Scientist: The target is a YfcE family phosphodiesterase.

Target sequence: MFTILVISDNHGDKAVMEKVLEKESYDYSVHLGDSQMSEAEIKSMFNFYVGGNNDQDFSVEEEVIEFDHLRIAICHGHTVFDRSGGRQLALAQFAQKYRASVVFFGHTHIPAWENYQGLTLINPGSITFPRSFEGKTYCLVEIDDYKIANVIFKNP

Starting minibinder: MFRFRIAKNGELVLEVIVTEEEAKKLYEELKEKYIEVAKEKDLWIDYPMDEDKMYISVAKNEHGWVYIEFKRIN

Here is the predicted structure of the unmutated complex.
């Protein structure tokens, strides 16, 4: 069993992320975009990352994380779904493109752990600007036997 | 049973408990309404449904405008 720390949408607040990275225990770390920081800074803090719609000149907007047969596709969301609200279908098509069974995404500022058409969709929420009643969030994704065993949402 | 909550501009404006049948009916009615509102105002909308939670979120920027949530309670 191993753990992935997932943070998104900090919108320039580096310190809140540093505090979480310092206090949590995890094997891998992922940032899902809208950092409003340099790519070099984000790359120095996280094992995997993508740029968001409010980031400048990020070279990576989509990525696949592989753990044996488990494939996790990651994106911020702004290049995958639009404002019309077809998010789950668009993310399913994105997962299919990468032969992934799991998607990590951001952009909505709402924590999510959803099952859609056999796919697992996970959003850590926003560590800075929440839109739902959970408040500011990040998550720890627990992987056991190369499957999602649990998703633990936390407040910073 | 479901907890039905609405926030506007981050402020809770409604909280009531409804049956599952009421929650599903209200969700569909509010979704249809806010799809049209979002089109007219050129706003982002998200309306996923899952077994234990469904919501409608309408926003223009990193701060939300309207958030409507139905969450299962035992």
């Amino acid at each position: 069993m191993f753990t992935i720390l997932v943070i998104s949408d900090n919108h320039g607040d580096k310190a809140v992320m540093e505090k979480v990275l310092e206090k949590e225990s995890y094997d891998y770390s992922v940032h899902l975009g809208d950092s409003q920081m340099s790519e070099a800074e984000i790359k120095s803090m996280f094992n995997f990352y993508v740029g968001g719609n409010n980031d400048q000149d990020f070279s990576v907007e989509e990525e696949v994380i592989e753990f044996d047969h488990l494939r996790i596709a990651i994106c911020h969301g702004h290049t995958v779904f639009d404002r019309s609200g077809g998010r789950q279908l668009a993310l399913a098509q994105f997962a299919q493109k990468y032969r992934a069974s799991v998607v990590f995404f951001g952009h909505t500022h709402i924590p999510a752990w959803e099952n859609y058409q056999g796919l697992t969709l996970i959003n850590p929420g926003s560590i800075t600007f929440p839109r739902s009643f959970e408040g500011k969030t990040y998550c720890l994704v627990e992987i056991d036997d190369y499957k999602i065993a649990n998703v633990i949402f936390k407040n910073p | 049973m479901f907890r039905f909550r609405i926030a506007k501009n981050g402020e809770l404006v409604l909280e009531v408990i409804v049956t599952e049948e009421e929650a599903k009916k209200l969700y569909e009615e509010l979704k249809e309404k806010y799809i049209e509102v979002a089109k007219e105002k050129d706003l982002w909308i998200d309306y996923p449904m899952d077994e234990d939670k469904m919501y409608i979120s309408v926003a223009k920027n990193e701060h939300g405008w309207v958030y409507i949530e139905f969450k299962r309670i035992n």

The structures, and every gain, loss or tie in binding, are computed estimates rather than measurements.

How would W44D with E62P change the binder's engagement with the target?

Colleague: Predicted engagement is about unchanged, so neither is kept. Losing the large ring at binder position 44 removes contact with target D82 and H107, while P62 retains only target F129. The pose shifts, and binder D46 replaces D42 as the salt-bridge partner of target R83, which may compensate.

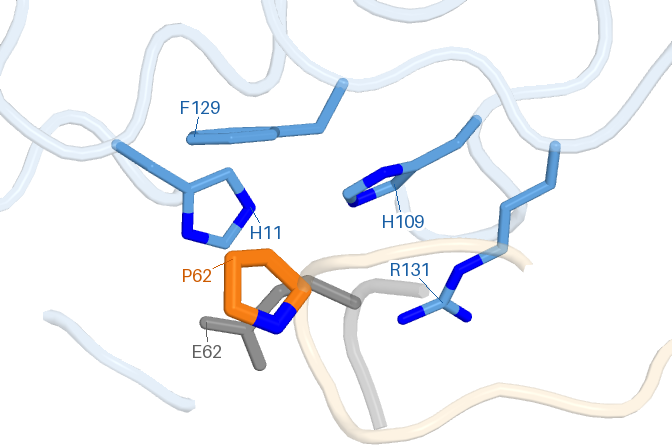
E62P near target H11, H109, F129 and R131, with the old side chain gray, the new one orange and target residues blue. Each close-up shows one of several predicted models, with close polar atoms joined by dashes; the text follows the consensus of the predictions, so the two can differ.

Scientist: Is R5Q with Y55W beneficial, detrimental or neutral?

Colleague: Strongly detrimental, by prediction. Binder R5 lay against target F133, and Y55 touched target I110 and hydrogen-bonded to R87. The variant cannot be placed reliably, so I can't describe new contacts or blame either substitution alone.

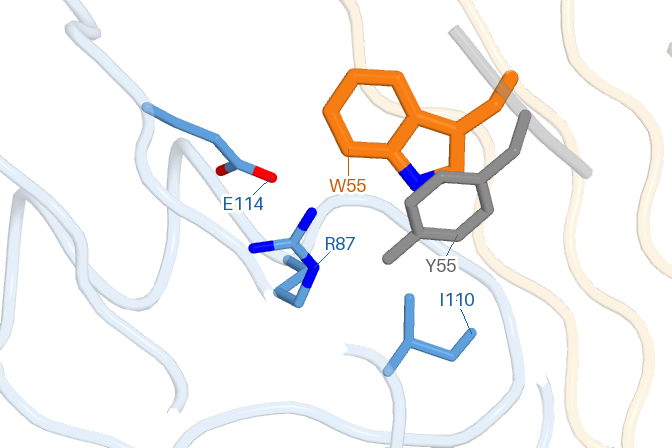
Y55W with target R87, I110 and E114.

Scientist: How does the N61D, E62P variant bind compared with the best design so far?

Colleague: More tightly, as modelled, and both carry forward. Binder N61 made a backbone hydrogen bond to target R131. D61 forms a salt bridge with that arginine and hydrogen-bonds to target N53 and N54, despite the like-charged D34 nearby. P62 preserves the glutamate's contacts and adds a backbone hydrogen bond to R131. Both plausibly help anchor this loop, but neither is tried alone.

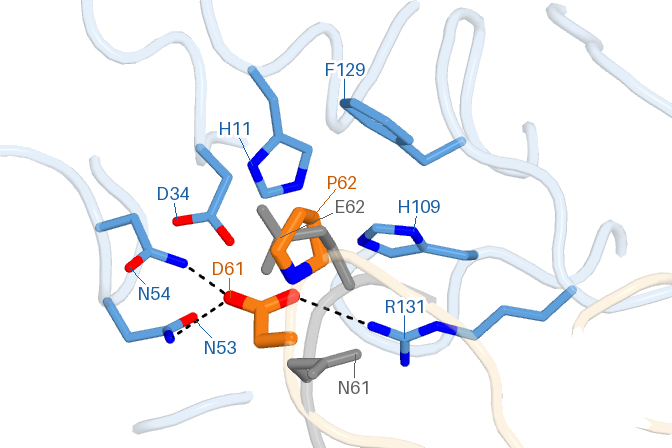
N61D and E62P among target H11, D34, N53, N54, H109, F129 and R131.

Scientist: Would D46Q compromise the binder's hold?

Colleague: Yes, the predicted hold weakens. Binder D46 forms a salt bridge with target R87, which neutral glutamine cannot. Q46 instead meets target R83 and T108, the pose shifts, and binder D42 loses its bonds to R83.

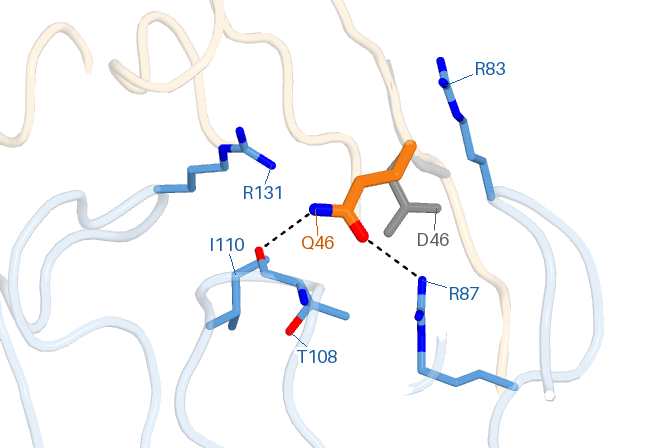
D46Q near target R83, R87, T108 and R131, with the old binder overlaid on the new pose.

Scientist: What does D46K with H63V do to affinity?

Colleague: It lowers predicted affinity. Binder K46 gives up the bridge to target R87, hydrogen-bonds to H107 and brings positive charge near R131. The pose shifts again. V63 touches target F129 as the histidine did, so I suspect the charge reversal, though the pair isn't separated.

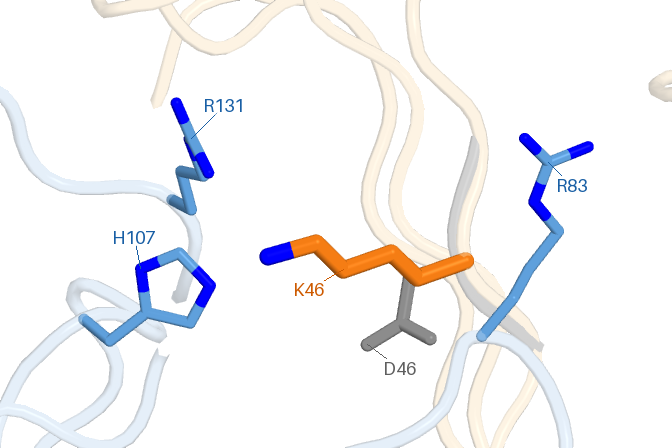
D46K near target R83, H107 and R131, with the old binder overlaid on the new pose.

Scientist: Would switching to Y67I improve our hit?

Colleague: No, it's a predicted setback. Binder Y67 spans target I110, R131, S132 and F133. The smaller isoleucine misses I110, and binder Y55 loses both I110 and its hydrogen bond to target R87. The ring may help organize this patch.

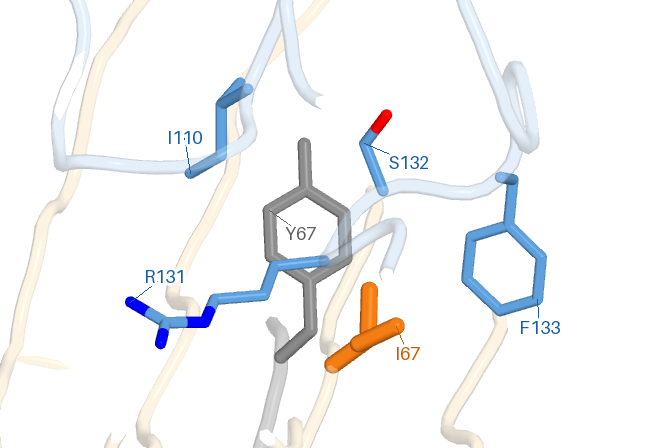
Y67I with target I110, R131, S132 and F133.

Scientist: How would K53R affect engagement?

Colleague: It strengthens computed engagement and is kept. The binder's lysine bridged only to target E134. Arginine reaches both E114 and E134 and hydrogen-bonds to the backbone of target P111, probably because its broad guanidinium group can serve several acceptors at once.

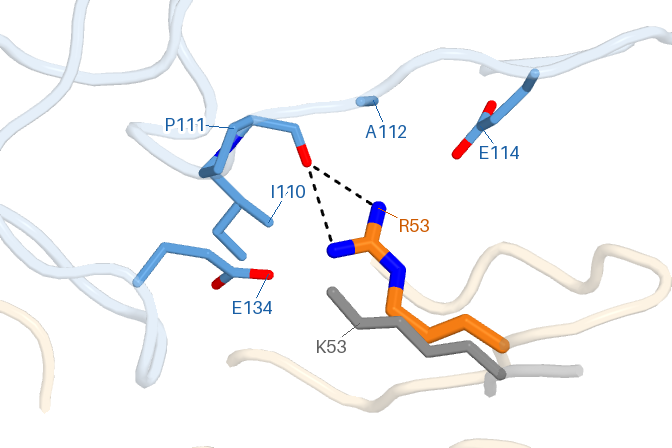
K53R with target I110, P111, A112, E114 and E134.

Scientist: Which label fits G10Q: beneficial, detrimental or neutral?

Colleague: Neutral, in the prediction, so glycine stays. This binder loop position had no consistent target contact, and glutamine only grazes target P130.

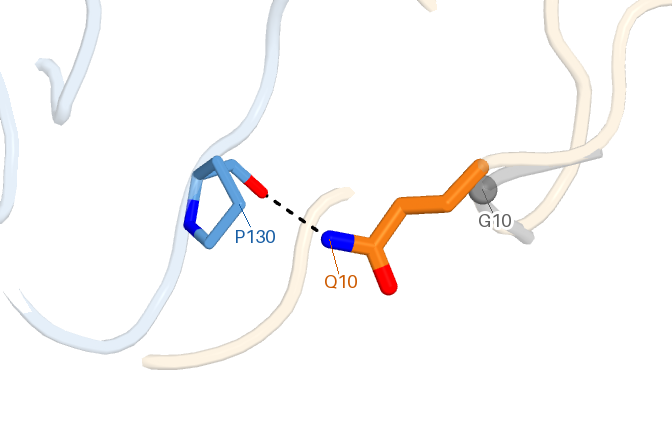
G10Q beside target P130.

Scientist: How does the D46G, S57V variant compare with the best design so far?

Colleague: It is predicted to bind much more weakly. Binder V57 rests against target R131, which serine only brushed, but G46 has no side chain to pair with R87. The pose shifts, and binder W44 leaves target D82 and H107. This resembles the earlier losses of D46, although valine may contribute.

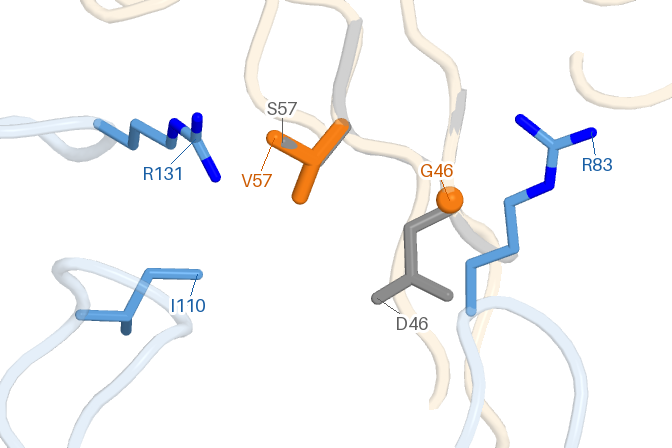
D46G and S57V near target R83, I110 and R131, with the old binder overlaid on the new pose.

Scientist: Is Y67F likely to loosen the hold?

Colleague: Yes, the modelled hold weakens. Binder F67 touches target I110, S132 and F133 just as tyrosine does, so the contacts don't explain it. Since isoleucine also fares worse, the hydroxyl may matter as well as the ring.

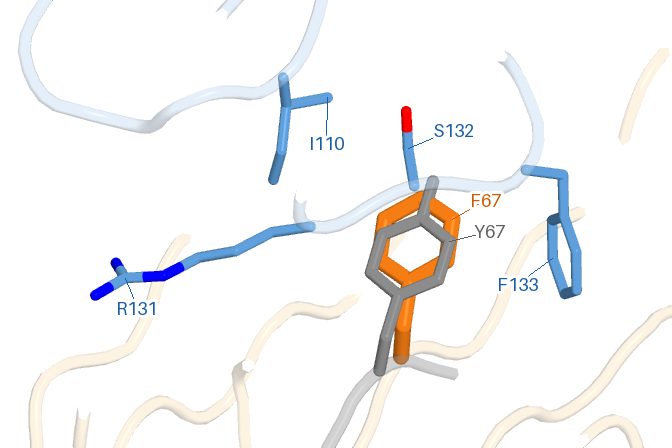
Y67F with target I110, R131, S132 and F133.

Scientist: What do I6M and I45L together do to affinity?

Colleague: Predicted affinity holds steady, and neither is kept. Binder position 6 only skims target F133 either way. L45 retains the contact with target S84 and the backbone hydrogen bond to R83, adding another to G85. Main-chain bonding may explain why a similar side chain is tolerated.

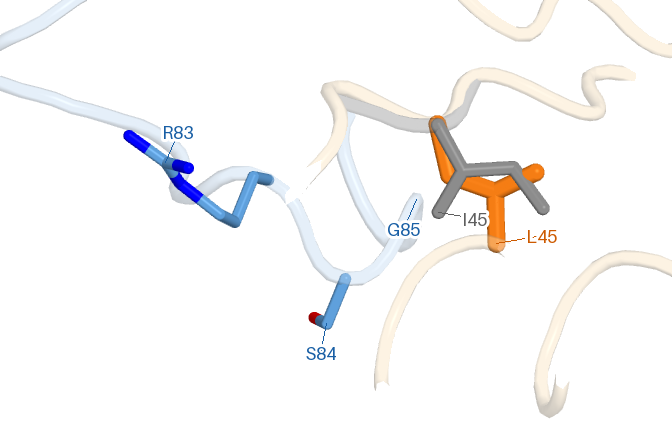
I45L alongside target R83, S84 and G85.

Scientist: With R53 in place, would D46Q be an improvement?

Colleague: No, it's a large predicted setback. Binder Q46 again trades target R87 for R83 and T108 as the pose shifts. Binder D50 picks up a salt bridge to R87, but that apparently cannot replace the original, and D42 loses its bridge to target R83.

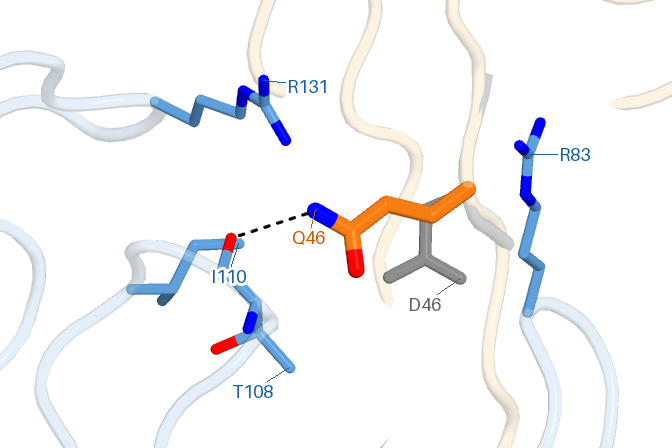
D46Q near target R83, T108, I110 and R131, with the old binder overlaid on the new pose.

Scientist: How would F4Y with Y47F change engagement?

Colleague: Predicted engagement strengthens, and both carry forward. Binder position 4 has no stable target contact before or after. F47 stays against target G85 but loses tyrosine's hydrogen bond to the S84 backbone. The contacts don't account for the gain, and neither substitution can take the credit alone.

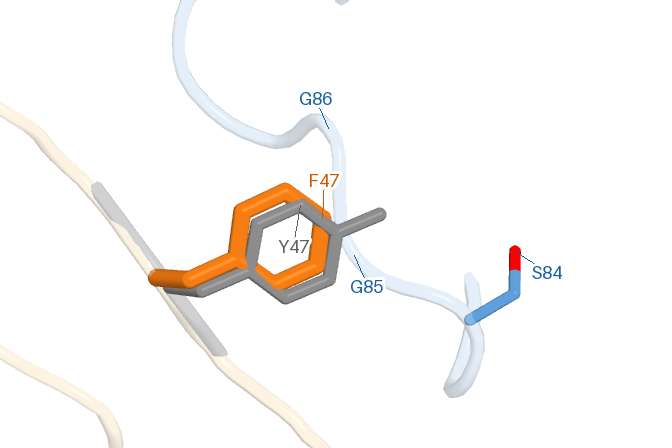
Y47F beside target S84, G85 and G86.

Scientist: Would you call D42E beneficial, detrimental or neutral?

Colleague: Neutral, as computed, so aspartate stays. Either acid forms a salt bridge with target R83, suggesting that this binder loop accommodates the extra length.

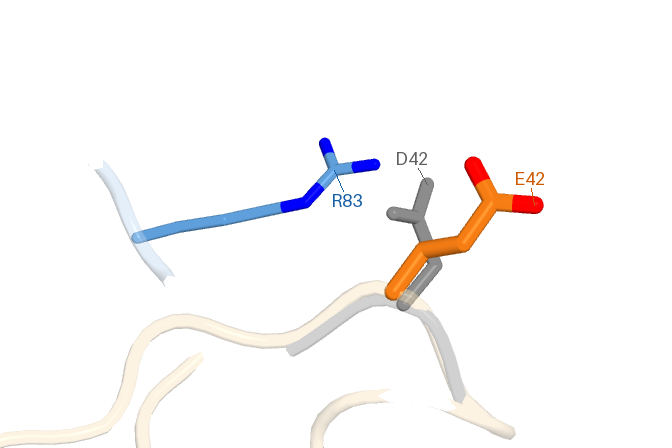
D42E with target R83.

Scientist: How does D50L bind compared with the best design so far?

Colleague: More tightly, by prediction, and it is kept. Binder position 50 lies against target E114 in both designs, so leucine plausibly helps by removing an acid from beside another acid while offering nonpolar surface. Nearby, the backbone hydrogen bond to target R83 passes from binder I45 to L43.

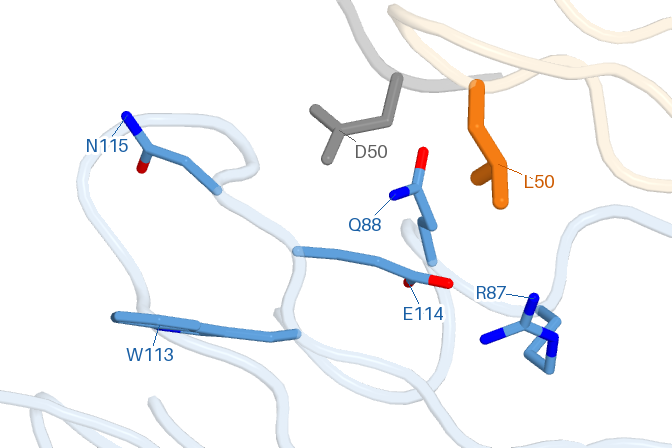
D50L near target R87, Q88, W113, E114 and N115.

Scientist: Would A59G compromise the hold?

Colleague: Yes, severely in the model. Binder A59's methyl group sits against target R131, whereas glycine makes no lasting contact, and binder L43 and I45 lose their contacts with target R83. Glycine may both leave a gap and loosen the strand.

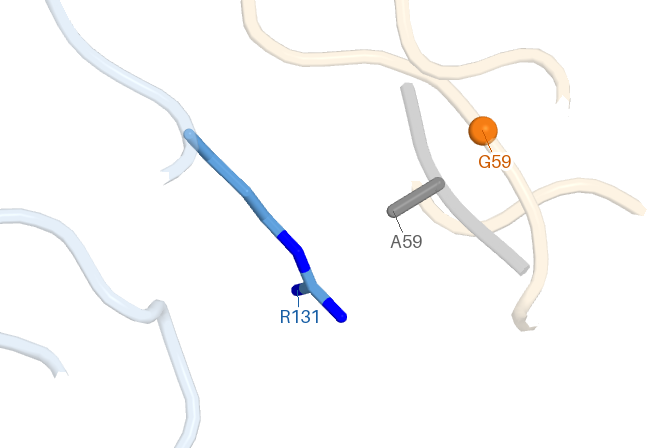
A59G beside target R131.

Scientist: What does Y55G do to affinity?

Colleague: It sharply lowers predicted affinity. The binder loses tyrosine's hydrogen bond to target R87 and its contact with I110. Binder D46 and P48 now touch I110, but apparently cannot stand in for a ring that supplies both nonpolar surface and a hydroxyl.

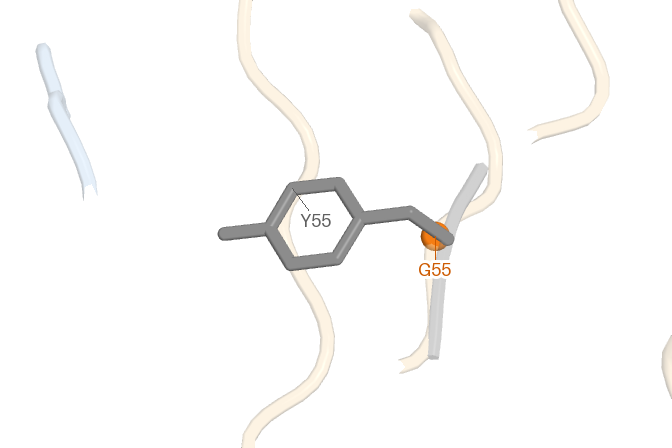
Y55G, with the old binder overlaid on the new pose and no target residue close enough to draw.

Scientist: Which design is best overall?

Colleague: The one combining F4Y, Y47F, D50L, K53R, N61D and E62P. It is predicted to bind far better than the start, with a confidently modelled interface.

Final sequence: MFRYRIAKNGELVLEVIVTEEEAKKLYEELKEKYIEVAKEKDLWIDFPMLEDRMYISVAKDPHGWVYIEFKRIN

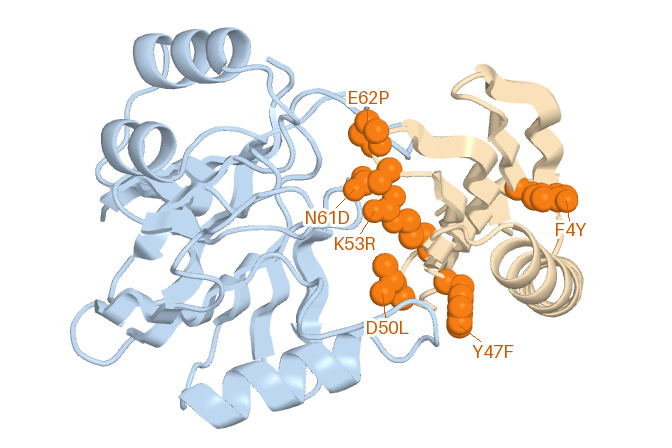
The final complex, with the target pale blue, the binder pale orange and side chains that differ from the start as orange spheres.

Scientist: What does this target want from a binder?

Colleague: The predictions favor acids facing its arginines: binder D46 at R87, either acid at position 42 for R83, and D61 at R131, adopted together with P62. At the target's acidic patch around E114 and E134, they favor arginine at binder position 53 and leucine over aspartate at 50.

They also favor tyrosines at binder positions 55 and 67 around target I110, and alanine at 59 against R131. Binder R5, A7 and L12 cover target F133, while W44 and F47 line the loop around R83, though their individual importance is unresolved.

The changes predicted to be worth avoiding are removing or reversing the charge at binder position 46, putting glycine at 55 or 59, and trimming Y67, even by its hydroxyl alone.